# Mutating a nanobody against a DUF3717 protein

The target was a DUF3717 domain-containing protein from the Burkholderia cepacia complex: MIYSIGEVETAINIWRNRLESGDDAALCAPARALAEPYGLMVYEGRDTISDHEMTAKAREAMAVLVA

The starting binder was a nanobody: QVQLVESGGGPVEAGGSLRLSCAASGRDINNYFIAWFRQAPGKEREFLSVLFFDTGIASIADSVKGRFTMSRDPAKITVYLQMNGLKPEDTAVYYCAAAEFRRLGGYSPGKREIDWGQGTQVTVSS

Folding the sequences together gives this model.
Amino acid sequence: MIYSIGEVETAINIWRNRLESGDDAALCAPARALAEPYGLMVYEGRDTISDHEMTAKAREAMAVLVA
Amino acid sequence: QVQLVESGGGPVEAGGSLRLSCAASGRDINNYFIAWFRQAPGKEREFLSVLFFDTGIASIADSVKGRFTMSRDPAKITVYLQMNGLKPEDTAVYYCAAAEFRRLGGYSPGKREIDWGQGTQVTVSS
């Protein structure tokens, strides 16, 4: 599975929005898992990332796009 | 533009600790994420950590997890990199960088502008 930087950003926004509706720190763990791959894509100028380049937690966090 | 000023670098003995600071100014950074990178001579820039300023959500690269931590102080508009158990291979110029993270209800178009600090030298002697 190959994701665009916009898809990664959208996933982070969905998880962050869930955090803002509650104060549960456990809900921010998926956003935390995506923070590193997202930051690297921005700072390296990358437009896409393969799921093989992600941790298992980051791959799980991306499932929010279909939910 | 966000202006970033790193400080806190310097010489340190192996096994020691340093806390780097990255003071931000020029605009409100609540919608920004701040990252730490380092670059040793002859090497490519290495990602260390990232923090979303509004929430304090942070992630640390596996290569330094357990030794480095990232935090922020909203009142001082500053992020920190706490570095423990320093090794000679940690010798590098350390940079902070800021980029906007927009809270949109969908795909975010366009390229990010990245604001970089000047860097602070960390030298770890054996």

Residues are numbered sequentially along each chain, without an antibody numbering scheme. All structures and binding effects here were computed, not measured.

The site was mostly helical. One side offered the target's polar E9, N13 and R16, and the other a largely hydrophobic stretch including A35, Y38, V42 and Y43. The nanobody met it with all three CDR loops and part of its framework.

## R102->Y

With R102->Y in CDR3, the binder appeared in the model to bind about as tightly as before. Tyrosine kept the backbone hydrogen bond to target N13 and added packing against E9, but binder R103 lost its salt bridge to target E20. Gain and loss may have cancelled, and the starting design remained the running best.

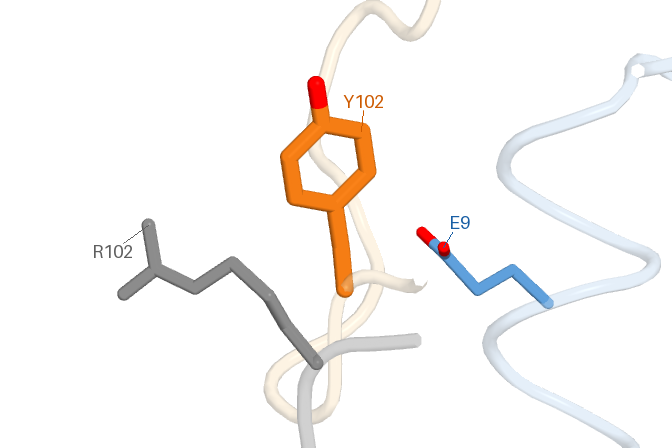
R102->Y beside target E9, with the old side chain gray, the new one orange and the target's residues blue. Only one of the repeated predictions is pictured each time, with dashes for its possible hydrogen bonds; the text follows the consensus of the predictions, so the two can differ.

## F33->T, F52->R and R112->Q

By the model's reckoning, this variant was a far weaker binder than the running best, and it was dropped. In CDR1, F33 had rested against target Y38, V42 and Y43, while F52 in CDR2 had covered I12, A35 and Y38. In CDR3, R112 had formed a salt bridge with target E9 and a hydrogen bond with Y38. No reliable pose emerged, so the loss could not be traced to one mutation.

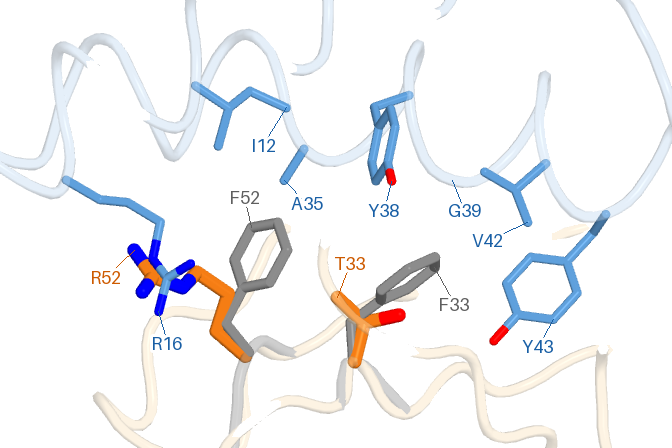
F33->T and F52->R laid onto the earlier pose, near target I12, A35, Y38 and Y43.

## A99->P, G106->S and R112->G

For these CDR3 mutations, the model expected binding to fall, and none was kept. Binder A99 and G106 had only grazed the target, whereas glycine at 112 removed the side chain that paired with target E9. That loss or an altered loop shape could have been responsible, but the pose was too uncertain to tell.

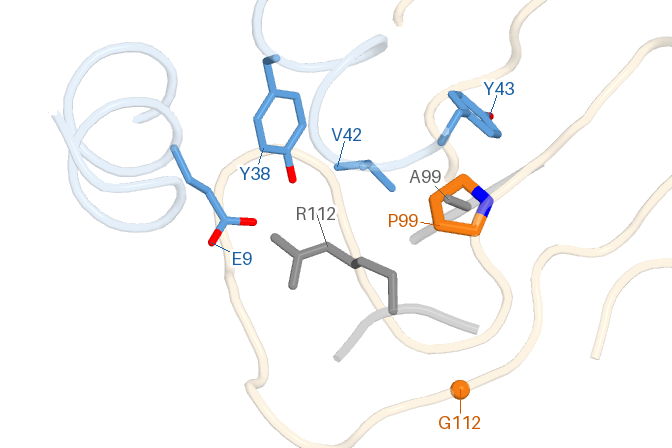
R112->G and A99->P laid onto the earlier pose, near target E9, Y38, V42 and Y43.

## F33->T

With F33->T alone, the binder was predicted to bind more tightly, and it became the running best. Threonine traded the ring's packing for backbone and side-chain hydrogen bonds to target Y43. Binder A99 also gained a backbone hydrogen bond to Y43, and V50 and S59 settled against target G39 and A35. A smaller, polar residue apparently let the surfaces fit more closely.

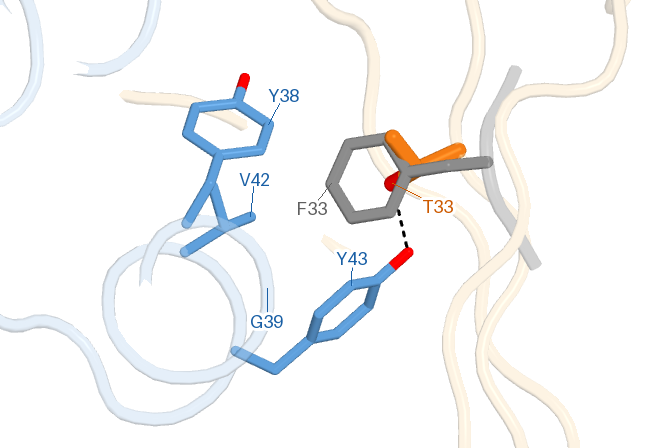
F33->T among target Y38, G39, V42 and Y43.

## T55->I, I57->L and R102->Y

The model rated this variant a stronger binder than the running best, and all three mutations were carried forward. In CDR2, I55 packed against target R16, which threonine had only brushed, while L57 kept A31 and R32 but let go of R16. Y102 made the same contacts as arginine had. Binder R103 gained packing on target R16 and a hydrogen bond to N17. Arginine's long carbon stem can accept a hydrophobic neighbor, which may explain part of the shared gain.

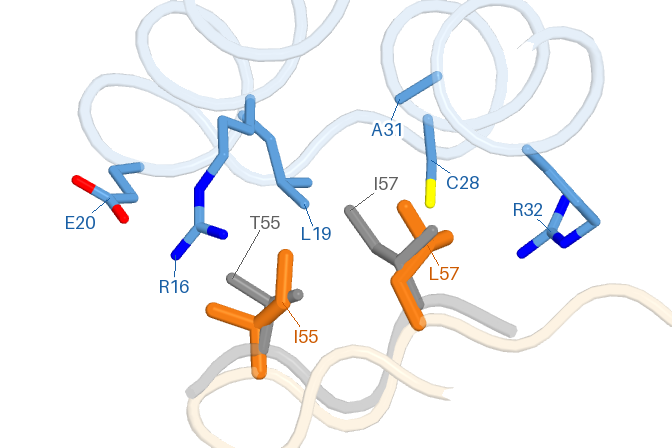
I57->L and T55->I near target R16, C28, A31 and R32.

## Y107->A, K111->R and I114->V

For this CDR3 set, binding was expected to rise, making it the new running best. K111 had no lasting contact, but R111 reached a target loop, hydrogen bonding to the G45 backbone and forming a salt bridge with D47. A107 gave up only a glancing contact with target E9, and V114 still packed against Y43. The arginine was the likeliest contributor, although it was never tested alone.

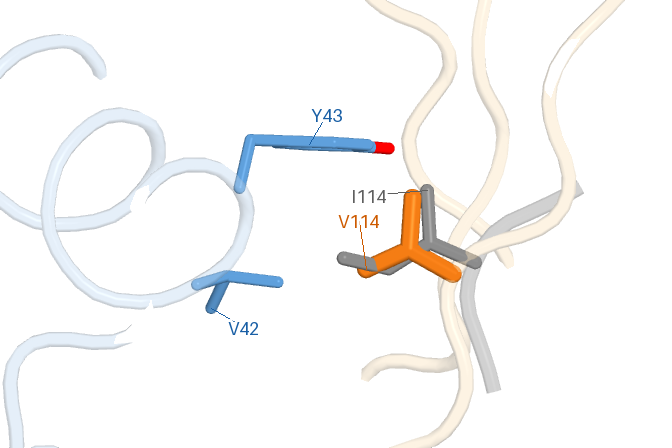
I114->V beside target V42 and Y43.

## Y102->T, R103->H and V114->I

With these mutations, the binder appeared in the model to bind much less tightly, and they were discarded. Y102 and R103 had held target E9, N13, R16 and N17, but neither replacement kept a stable contact. Binder S108 also lost its hydrogen bond to E9. Since I114 still lay against target Y43, the damage probably came from CDR3 releasing the polar helix.

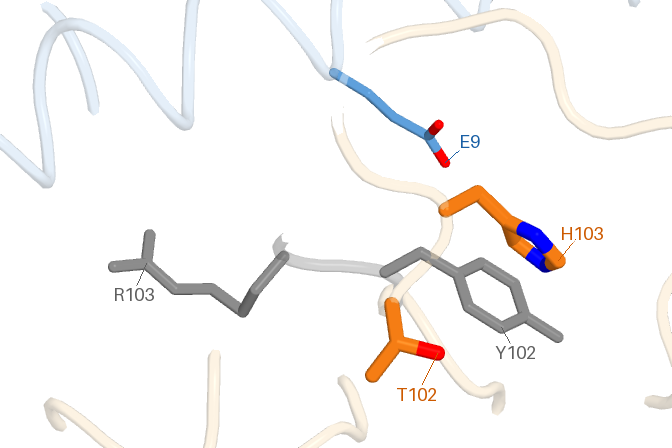
R103->H and Y102->T near target E9, with the old binder laid onto the new pose.

## F52->Y, D54->N and Y102->R

By the model's reckoning, this variant was much weaker than the running best, which stayed in place. Y52 no longer reached target I12, neutral N54 gave up the salt bridge to R16, and R102 lost hold of E9 and N13. The pose shifted, and binder R103 lost hydrogen bonds to N13 and N17. Arginine at 102 had been tolerated earlier, which cast more suspicion on the CDR2 mutations.

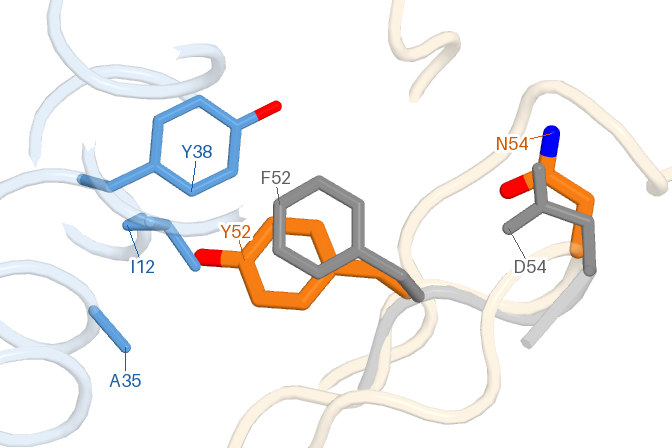
F52->Y and D54->N near target I12, A35 and Y38, with the old binder laid onto the new pose.

## T33->L, A58->W and R103->L

For this combination, the model expected binding to fall steeply, and it was rejected. L33 restored hydrophobic packing but lacked the hydroxyl that had bonded to target Y43. L103 kept only the backbone hydrogen bond to N13, losing arginine's contacts with R16 and N17. A new backbone hydrogen bond between W58 in CDR2 and target R32 apparently could not offset these losses.

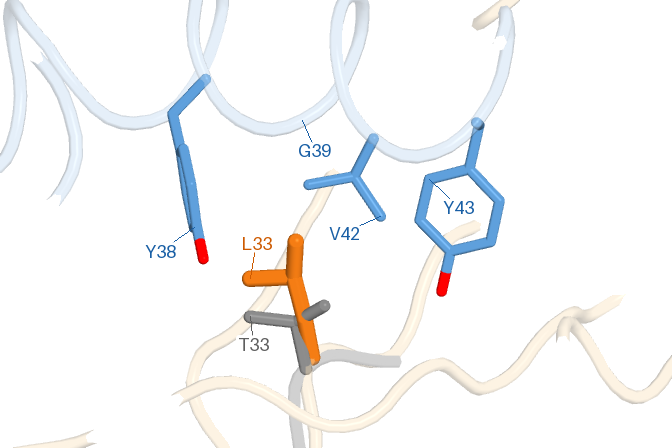
T33->L among target Y38, G39, V42 and Y43.

## I55->L, Y102->T and G110->L

With this trio, the binder was predicted to bind far less tightly, and the running best was unchanged. L55 still touched target R16, T102 kept its backbone bonds but stopped packing on E9, and L110 lost glycine's faint contact with I5. Although not mutated, binder R103 lost its side-chain contacts with N13, R16 and N17. Its placement seemed to depend on the surrounding residues.

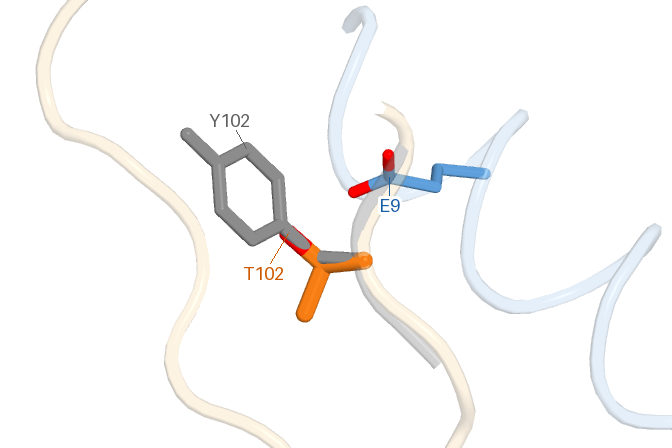
Y102->T beside target E9.

## I55->L, R103->P and R112->K

The model judged this variant a far weaker binder than the running best, so it was set aside. L55 again packed on target R16, and K112 preserved the E9 salt bridge but lost the hydrogen bond to Y38. P103 merely skimmed N13. Proline has neither a backbone NH nor a polar side chain, making it a plausible main cause.

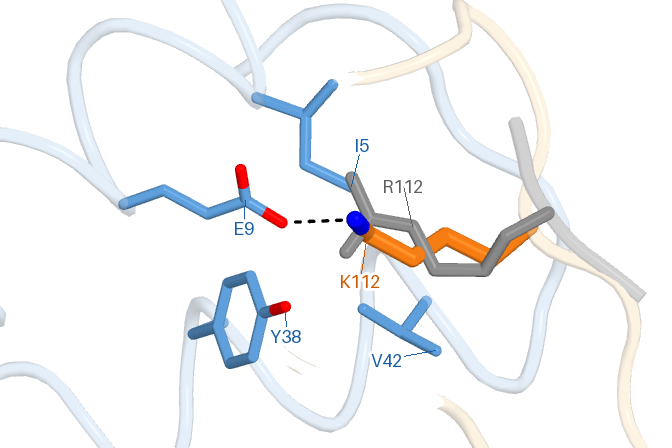
R112->K among target I5, E9, Y38 and V42.

## L104->Q

For L104->Q, predicted binding held about level, and leucine was retained. Neither residue made a persistent contact with the target, which probably explains why this CDR3 position tolerated a change in polarity.

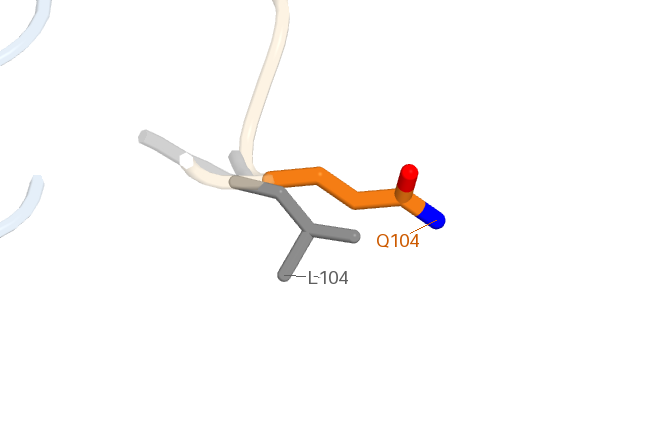
L104->Q, with no target residue close enough to be drawn.

## F52->D

With F52->D, the binder appeared in the model to bind far less tightly, and phenylalanine stayed. Its ring had covered target I12, A35 and Y38, a hydrophobic patch where a short, charged side chain would be costly to bury. That explanation remained an inference, because the variant had no dependable pose.

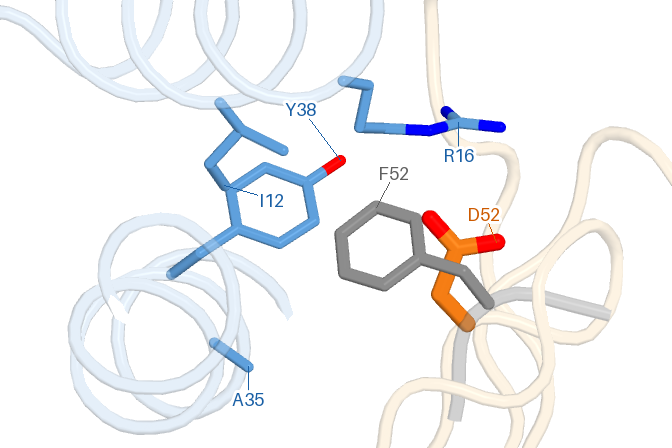
F52->D near target I12, R16, A35 and Y38.

## I55->T

By the model's reckoning, the I55->T reversion was a weaker binder than the running best, and it was not kept. Threonine hardly reached target R16, and binder R103 lost both its packing on R16 and a hydrogen bond to N13. This isolated a benefit of isoleucine, which may help arrange the two arginines.

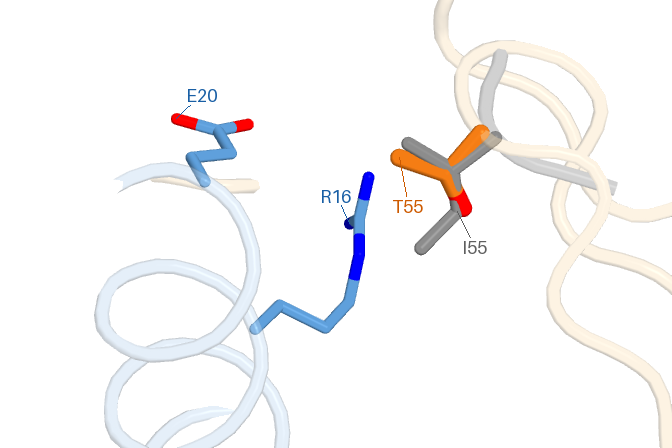
I55->T near target R16 and E20.

## F52->S

For F52->S, the model expected a sharp fall in binding, so the mutation was discarded. Serine removed the ring from target I12, A35 and Y38 without adding a charge, and again no trustworthy pose resulted. Losing the hydrophobic bulk therefore seemed sufficient to disrupt the interface.

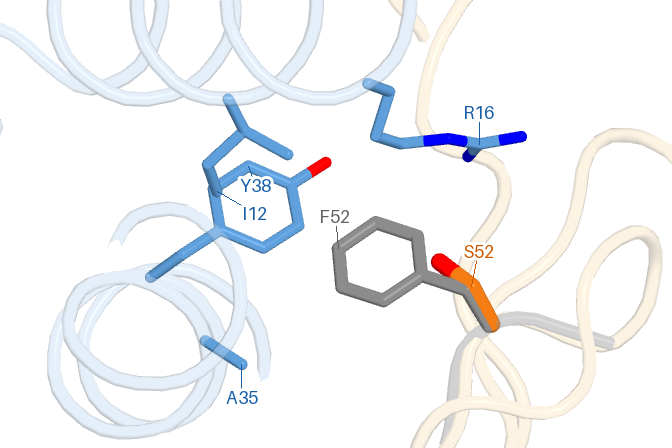
F52->S laid onto the earlier pose, near target I12, R16, A35 and Y38.

## T33->S

With T33->S, the binder was predicted to bind less tightly, and threonine stayed. Serine kept the hydrogen bonds to target Y43, and binder F101 even gained packing, so the contacts did not explain the decline. Threonine's methyl group may have filled space or steadied the hydroxyl.

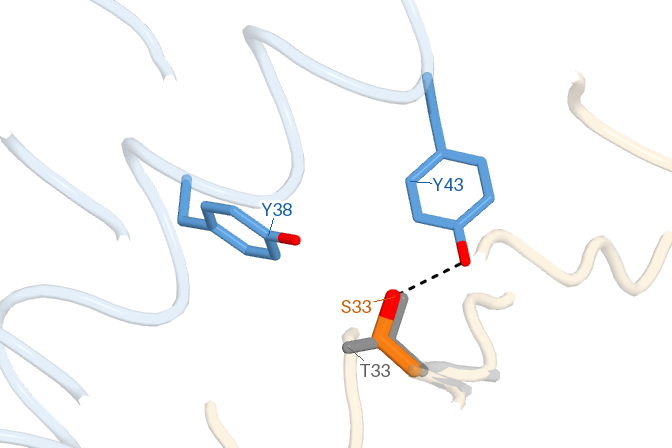
T33->S beside target Y38 and Y43.

## The resulting nanobody

The overall best design carried F33->T, T55->I, I57->L, R102->Y, Y107->A, K111->R and I114->V. It was predicted to bind far better than the start, with a confidently modelled interface.

Its sequence was: QVQLVESGGGPVEAGGSLRLSCAASGRDINNYTIAWFRQAPGKEREFLSVLFFDIGLASIADSVKGRFTMSRDPAKITVYLQMNGLKPEDTAVYYCAAAEFYRLGGASPGRREVDWGQGTQVTVSS

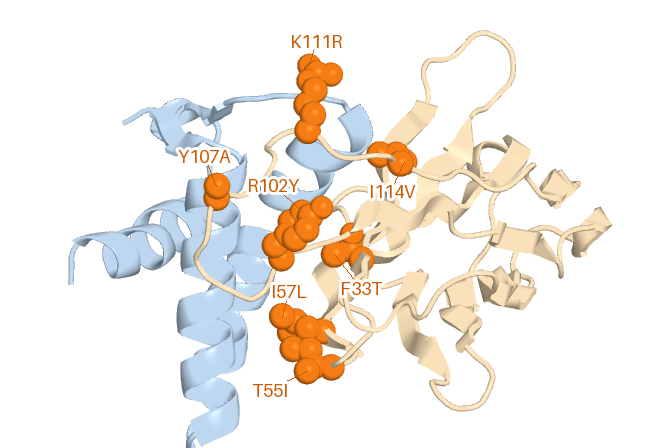
The whole final complex, with the target pale blue, the binder pale orange and the side chains that differ from the start as orange spheres.

## What this target wants from a binder

The predictions favored phenylalanine at binder position 52, over target I12, A35 and Y38. Around target Y43, they favored threonine at 33 for hydrogen bonding, alongside packing from binder A35, F37, A97, A99 and V114. At target R16, they favored isoleucine at 55, with D54 supplying the opposite charge.

In CDR3, the favored design held the polar helix through Y102 and R103, and paired R112 with target E9 and R111 with D47. Evidence for these came largely from combined mutations, but every variant replacing R103 or R112 was predicted to bind worse.

The predictions argued against small polar or charged residues at 52, serine at 33, threonine at 55, and changes that pulled R103 away from target N13 and N17.